# Stepwise engineering of a nanobody against a thioesterase domain-containing protein

The target is a thioesterase domain-containing protein from a Marinimicrobia bacterium.

Target sequence: MKSKYSNRNDFDFWSKISTRWIDMDGLRHINHAAYLSYMETARLNFFKDLGYGMHRWDQEISTILVSMKVEYLEQAIHPAHFDVGQRISRVGNKSFDILTAIFKEGENAPVLQAKFIMVTYDYRNNRSIPVPENFQEHCIIS

Starting nanobody, numbered sequentially rather than by an antibody scheme: QVQLVESGGGLVQVGGSLRLSCVVSGSVPFTRSIGWYRQAPGKRREMVADINANGYPFYAGSVKGRFTISRDNAKKTSYLQMNNVKPEDTGVYYCRLLSRGTYWGQGTQVTVSS

Structure prediction before any mutation:
Amino acid sequence: MKSKYSNRNDFDFWSKISTRWIDMDGLRHINHAAYLSYMETARLNFFKDLGYGMHRWDQEISTILVSMKVEYLEQAIHPAHFDVGQRISRVGNKSFDILTAIFKEGENAPVLQAKFIMVTYDYRNNRSIPVPENFQEHCIIS
Amino acid sequence: QVQLVESGGGLVQVGGSLRLSCVVSGSVPFTRSIGWYRQAPGKRREMVADINANGYPFYAGSVKGRFTISRDNAKKTSYLQMNNVKPEDTGVYYCRLLSRGTYWGQGTQVTVSS
């Protein structure tokens, strides 16, 4: 395969997501918007894995999604079980990128690939803040 | 001083089985994922299997159904059971631990012969 498609090698954190009947549209395929919800769940799992319990009441560090590019590569139908792979691919001062791809369990060709541009944000003080140091330790530049 | 030591590599015949072990030593948390990668000569290192802290495994499509990854958190060890091996499984197998950072073992050679 001459592929611009993501490979499982490109990712270091994995989440398993199962579909629901209600995720299909009237054409009996998983609705394109449902994939955004799957990736959001995976992203929250990823942040938790990185120690992102910083939503303590006395300190609040969160993220804002400011931009995304999503490429829908293959249709899926319910039921499906997805492996969602993620990697931090760039860290700036107050922003970072997450590469994401969705694979059907047992398959190497992705259903979807995406890049999310995130800003590290302090909601208490309504301002962007520096990216936590541990995010840099897990960044793999492609 | 974190050390990842792979063992169990060697020569195995096509269709055979082999079990790899990765023991993590040193003062490092074993609370995140641990996985196995392999590299054949002239090829890039590729993901084989990963197992997260909750025990959920993830597999490359080329090994799904033939390989099984597991972990023993008490022993800080991961296992890769390789069944029905094929010539394309030949390569150096590396253990990778996500912890405070990313740690790699030195690798163990697996050679599949007919």
């Amino acid at each position: 395969m001459k592929s611009k498609y993501s490979n499982r090698n490109d990712f270091d954190f994995w989440s398993k997501i199962s579909t629901r009947w209600i995720d299909m549209d009237g054409l009996r395929h998983i609705n394109h918007a449902a994939y955004l919800s799957y990736m959001e769940t995976a992203r929250l799992n990823f942040f938790k894995d990185l120690g992102y319990g910083m939503h303590r009441w006395d300190q609040e560090i969160s993220t804002i999604l400011v931009s995304m590019k999503v490429e829908y590569l293959e249709q899926a139908i319910h039921p499906a079980h997805f492996d969602v792979g993620q990697r931090i691919s760039r860290v700036g001062n107050k922003s970072f990128d997450i590469l994401t791809a969705i694979f059907k369990e047992g398959e190497n060709a992705p259903v979807l690939q995406a890049k999310f541009i995130m800003v590290t944000y302090d909601y208490r003080n309504n301002r962007s803040i520096p990216v936590p140091e541990n995010f840099q330790e897990h960044c793999i530049i492609s | 001083q974190v050390q990842l030591v792979e063992s169990g590599g060697g020569l195995v015949q096509v269709g055979g089985s082999l079990r790899l072990s990765c023991v993590v030593s040193g003062s490092v948390p074993f609370t995140r994922s641990i996985g196995w990668y392999r590299q054949a000569p002239g090829k890039r290192r590729e993901m084989v299997a990963d197992i997260n802290a909750n025990g959920y495994p993830f597999y490359a499509g080329s090994v799904k159904g033939r390989f099984t990854i597991s972990r023993d958190n008490a022993k800080k060890t991961s296992y890769l059971q390789m069944n029905n091996v094929k010539p394309e499984d030949t390569g150096v197998y590396y253990c990778r631990l996500l912890s405070r950072g990313t740690y790699w073992g030195q690798g163990t050679q697996v050679t599949v012969s007919s």

All structures and effects on binding described here are computed predictions, not measurements.

1. The double swap T31->I/A53->S in the starting nanobody is predicted to be strongly deleterious. Neither T31 in CDR1 nor A53 in CDR2 has a lasting contact with the target, yet the variant can no longer be placed on it with confidence. The contacts do not explain the loss, and this round cannot separate the two swaps.

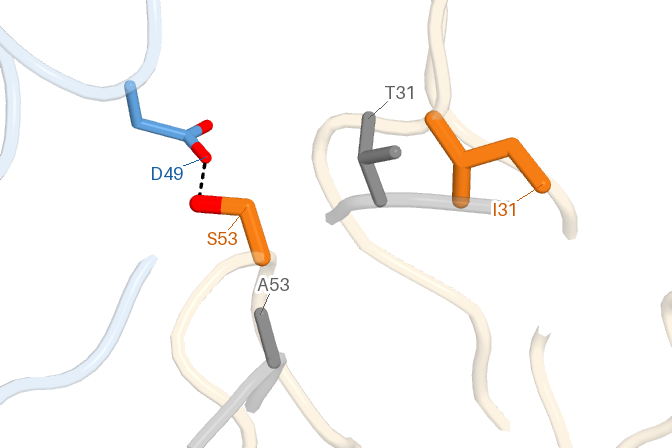
The T31->I/A53->S swaps with target D49, showing old side chains in gray, new ones in orange and the target residue in blue. These views use one predicted model apiece and draw its polar contacts as dashes; the text counts only contacts that most of the models share.

2. With T102->S in CDR3, the design ranks far lower than the current lead, which is still the starting sequence. T102 only grazes target H138, and the serine variant has no reliable binding mode. The swap removes just a methyl group, so threonine's branched side chain may matter more for the shape of CDR3 than for direct contact.

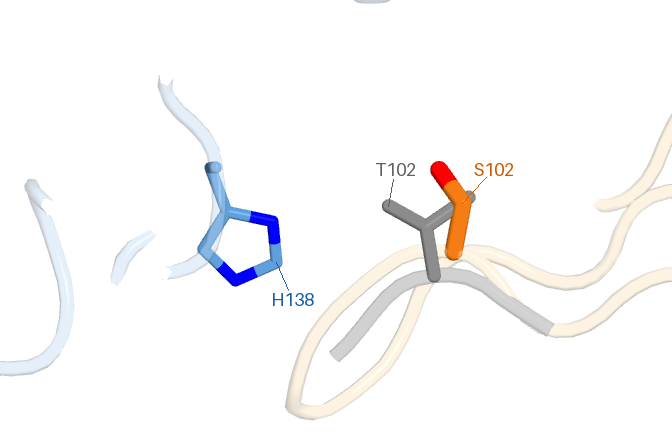
T102->S and target H138, with the variant laid onto the earlier design's pose.

3. The modelled interface deteriorates sharply with S99->G, also in CDR3. The serine makes only marginal contact with target H138, but with glycine the nanobody's placement becomes uncertain. Glycine allows a backbone more conformations and may loosen the loop.

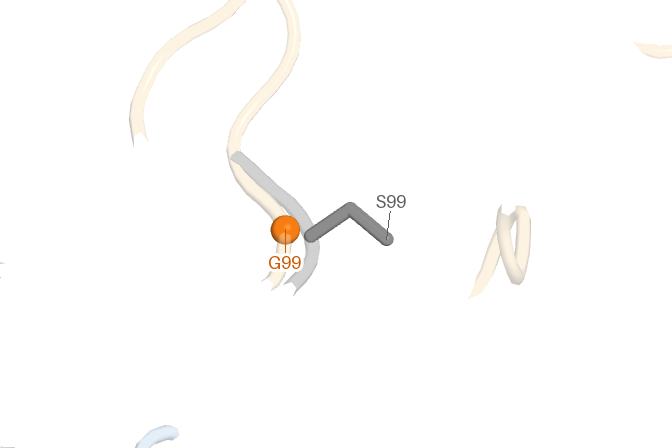
Close-up of S99->G in the nanobody.

4. R32->Y in CDR1 is predicted to diminish binding greatly. The arginine lies against target D49, forms a salt bridge with it, and hydrogen-bonds to both the D49 backbone and target H138. The tyrosine variant yields no dependable complex, plausibly because a neutral ring cannot replace a flexible, positive side chain beside an aspartate.

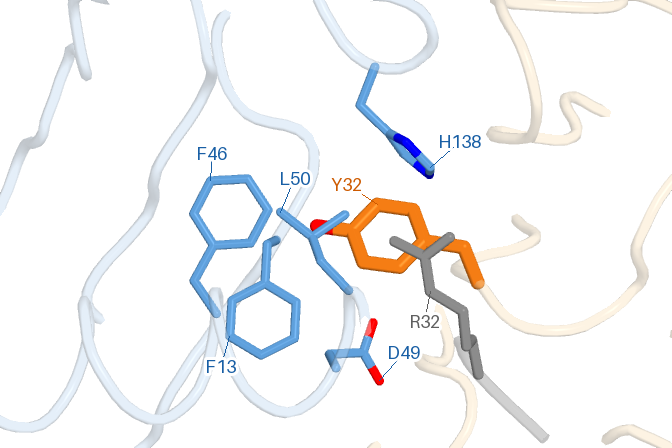
R32->Y with target F13, F46, D49, L50 and H138.

5. Combining N54->D/S99->G is predicted to be very harmful. N54 in CDR2 has no regular partner on the target, S99 only brushes target H138, and the variant's position is poorly defined. Since S99->G causes a similar loss alone, the effect of the added aspartate is unknown, except that it brings no rescue.

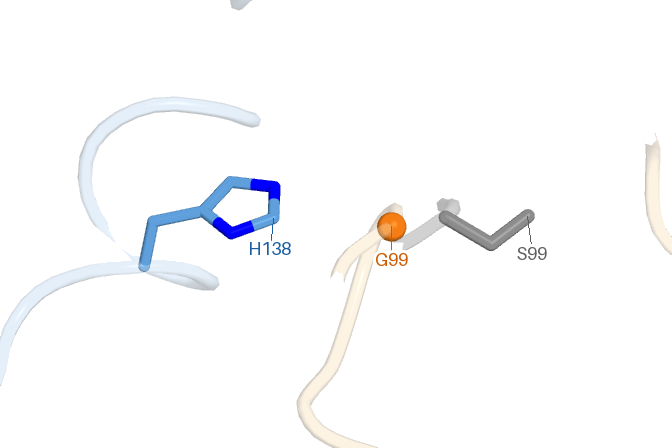
S99->G and target H138, with the variant superimposed on the earlier design's pose.

6. The pair T31->I/P57->T ranks far below the current lead. Beforehand, T31 makes no consistent contact and P57 in CDR2 lightly touches target K16. Afterwards, the complex is too uncertain for new contacts to be read, and the loss cannot be assigned to either swap from this round alone.

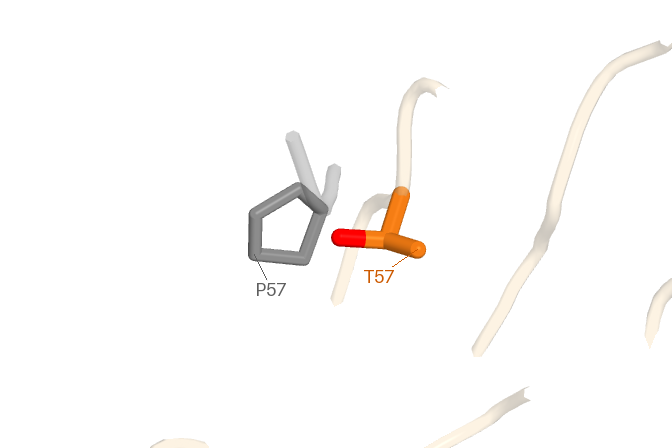
Close-up of P57->T in the nanobody.

7. D50->N/S99->R is predicted to be highly deleterious. D50 in CDR2 rests against target W14, while S99 lies just within reach of target H138. Both swaps make the nanobody more positive, and the second adds bulk to CDR3. Either could disturb the fit, but the variant offers no trustworthy arrangement to inspect.

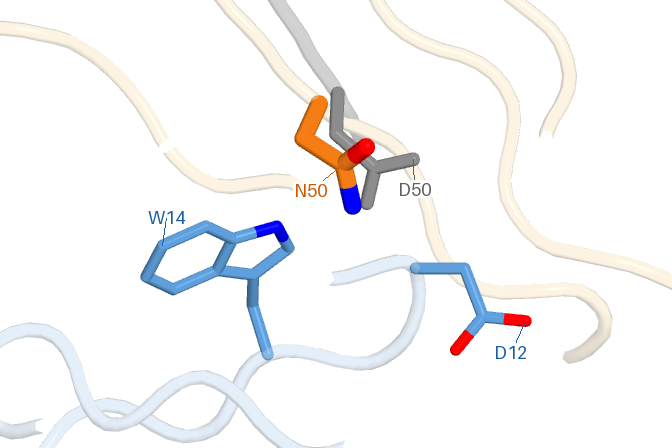
D50->N with target D12 and W14.

8. With T31->I alone, the modelled interface deteriorates severely. Although T31 has no persistent target contact, the variant cannot be positioned reliably, so this swap could account for rounds 1 and 6. Isoleucine replaces a hydroxyl with hydrophobic bulk, which might alter how CDR1 presents the neighbouring R32. The starting design remains the current lead.

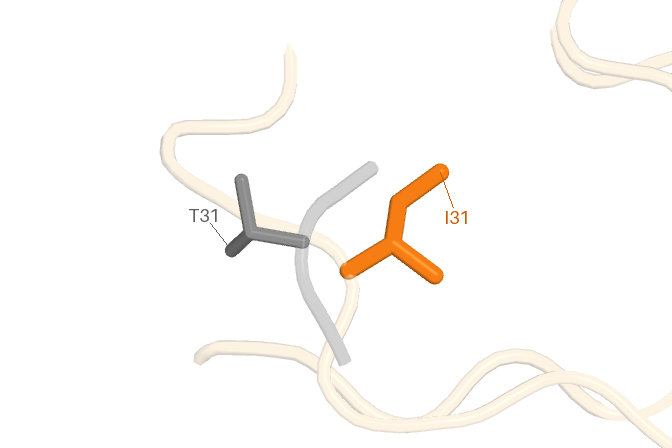
T31->I, with the variant laid onto the earlier design's pose.

9. The pair P57->T/G101->R is predicted to be beneficial, and both swaps enter the current lead. Where P57 only skimmed target K16, T57 makes a backbone hydrogen bond to it. Proline lacks an amide hydrogen and restricts the backbone, so its removal may help CDR2 meet this target strand. In CDR3, G101 lightly touched target H138, and R101 brushes both E137 and H138 on that helix. Nanobody R96 also gains a salt bridge with target D12. Neither swap can be given the credit alone.

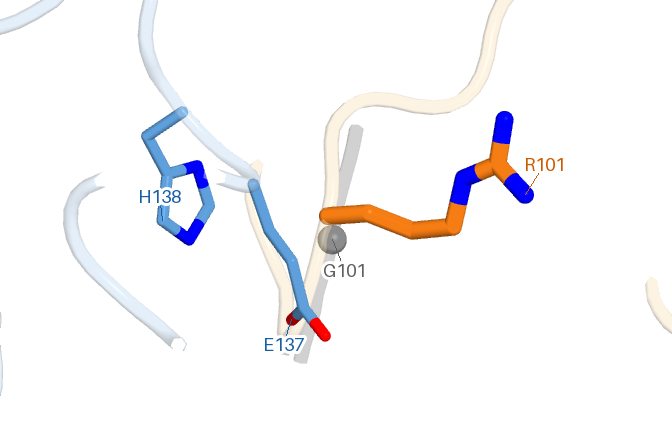
G101->R with target E137 and H138.

10. Y56->D in CDR2 is predicted to boost binding greatly, and it is carried forward into the current lead. Tyrosine and aspartate both make only glancing contact with target K16, so no new bond explains the gain. A negative charge near that lysine may be favorable even without a salt bridge, or shedding the bulky ring may help the loop settle.

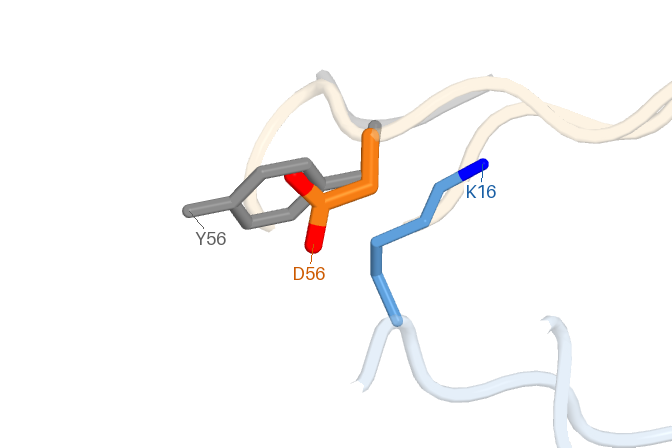
Y56->D with target K16.

11. Adding T31->I/T102->S to the current lead makes it rank far lower. Position 31 still has no steady partner, position 102 loses its faint contact with target H138, and nanobody D50 no longer rests on target W14. That change outside the edited loops suggests an indirect effect on how the nanobody sits.

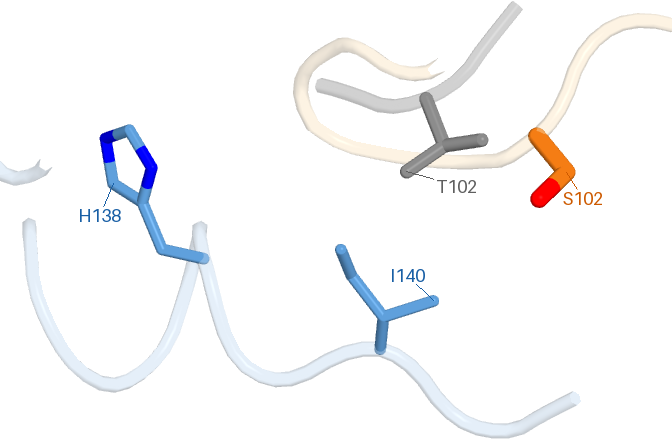
T102->S with target H138 and I140.

12. T102->S by itself is predicted to be very harmful to the current lead. The serine hydrogen-bonds to target H138, which threonine only grazed, and nanobody L98 now packs against the same histidine. However, nanobody Y59 loses its backbone hydrogen bond to target R8. A local gain may thus come at a cost elsewhere, and the outcome agrees with round 2.

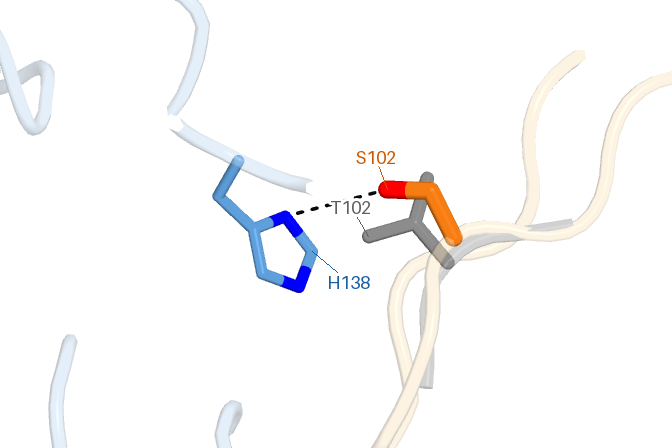
T102->S and target H138, with the old nanobody laid onto the new pose.

13. With R32->V/R100->Y, the modelled interface deteriorates greatly. V32 scarcely reaches target D49 and lacks the arginine's salt bridge to it and hydrogen bond to target H138. R100 only brushed target E137 and H138, whereas Y100 lies against target Y52 and N134 and makes backbone hydrogen bonds to N134 and H138. The nanobody shifts, so that its E46 hydrogen-bonds to target N9, its L98 meets target H138 and its R101 forms a salt bridge with target E137. Meanwhile, its M47 loses packing against target R8 and a backbone bond to target N9, and its T57 loses the bond to target K16. The new contacts apparently fail to compensate. Round 4 makes the loss of R32 a likely contributor, though neither swap is isolated here.

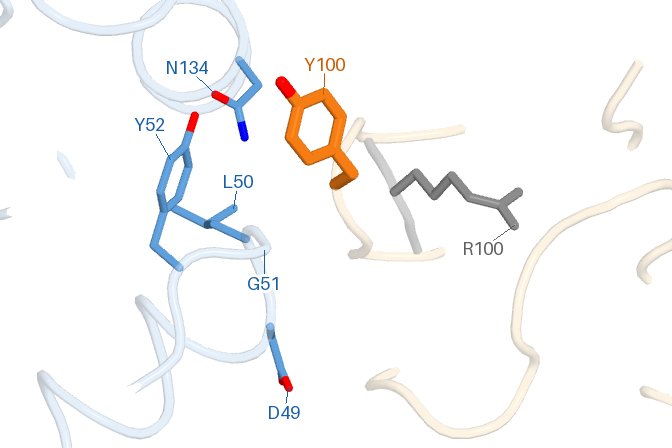
R100->Y with target D49, L50, G51, Y52 and N134, the old nanobody superimposed on the new pose.

14. Y59->L/S99->Y is predicted to diminish binding substantially. In CDR2, the backbone hydrogen bond from Y59 to target R8 gives way to a slight touch from leucine. In CDR3, Y99 loses the serine's marginal contact with target H138, and nanobody R32 loses its hydrogen bond to that histidine. Both regions are disturbed, so either swap could be responsible.

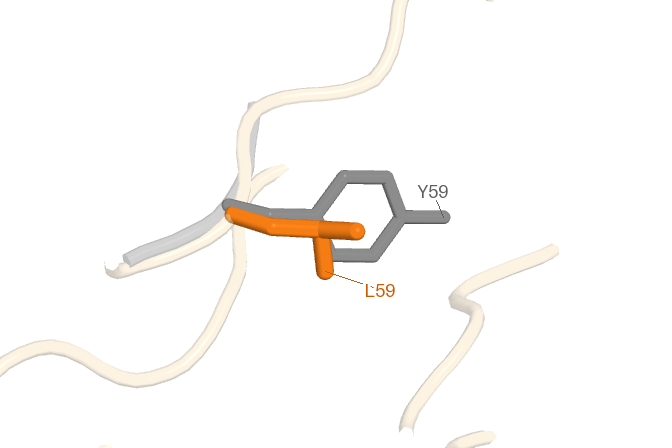
Close-up of Y59->L in the nanobody.

15. The variant N52->D/Y59->R ranks far lower than the current lead. Position 52 in CDR2 gives up a faint contact with target W14, and R59 only grazes target R8, without the backbone hydrogen bond. Nanobody R101 gains a salt bridge with target E137, evidently too little to compensate. Both variants that replace Y59 lose the same bond, suggesting that the ring helps position the backbone, although each carries a second swap.

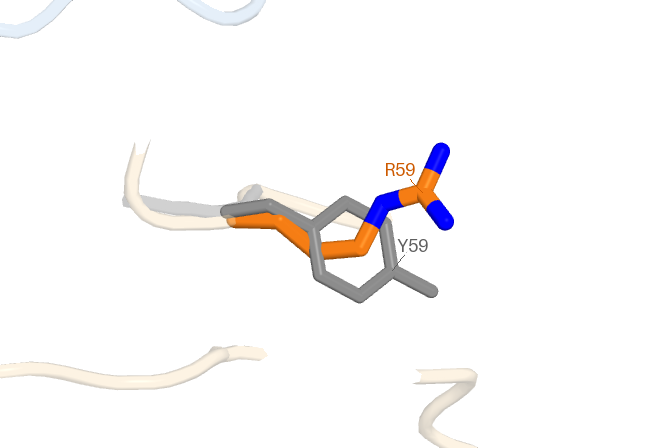
Close-up of Y59->R in the nanobody.

The best design overall is that of round 10, which carries Y56->D/P57->T/G101->R. It ranks far higher than the start, and its interface is predicted with confidence.

Final sequence: QVQLVESGGGLVQVGGSLRLSCVVSGSVPFTRSIGWYRQAPGKRREMVADINANGDTFYAGSVKGRFTISRDNAKKTSYLQMNNVKPEDTGVYYCRLLSRRTYWGQGTQVTVSS

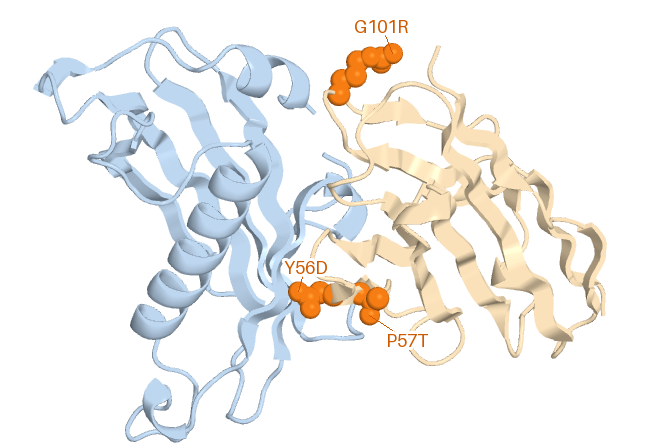
The whole final complex, with the target in pale blue, the nanobody in pale orange and the side chains that differ from the start as orange spheres.

The predictions favor a nanobody that engages this target with its framework as well as its CDRs. Positive side chains meet the target's acids: R32 pairs with target D49, R44 with target D10 and K64 with target E105. Packing centres on target W14, which is contacted by the nanobody's hydrophobic M47, aromatic F58 and D50. In CDR3, R96 hydrogen-bonds to the backbone of target D12, while L98 packs against that residue. The nanobody's own backbone supplies further bonds, from R45 and M47 to target N9, T57 to target K16, Y59 to target R8 and G61 to target N108.

Near target K16, the predictions favor a small acidic residue at nanobody position 56. They also favor threonine in place of proline at 57, together with arginine at 101 near target E137. They argue against replacing R32 and, less directly, Y59. T31->I, S99->G and T102->S are also best avoided: these residues hardly contact the target, yet each swap alone is predicted to be strongly deleterious.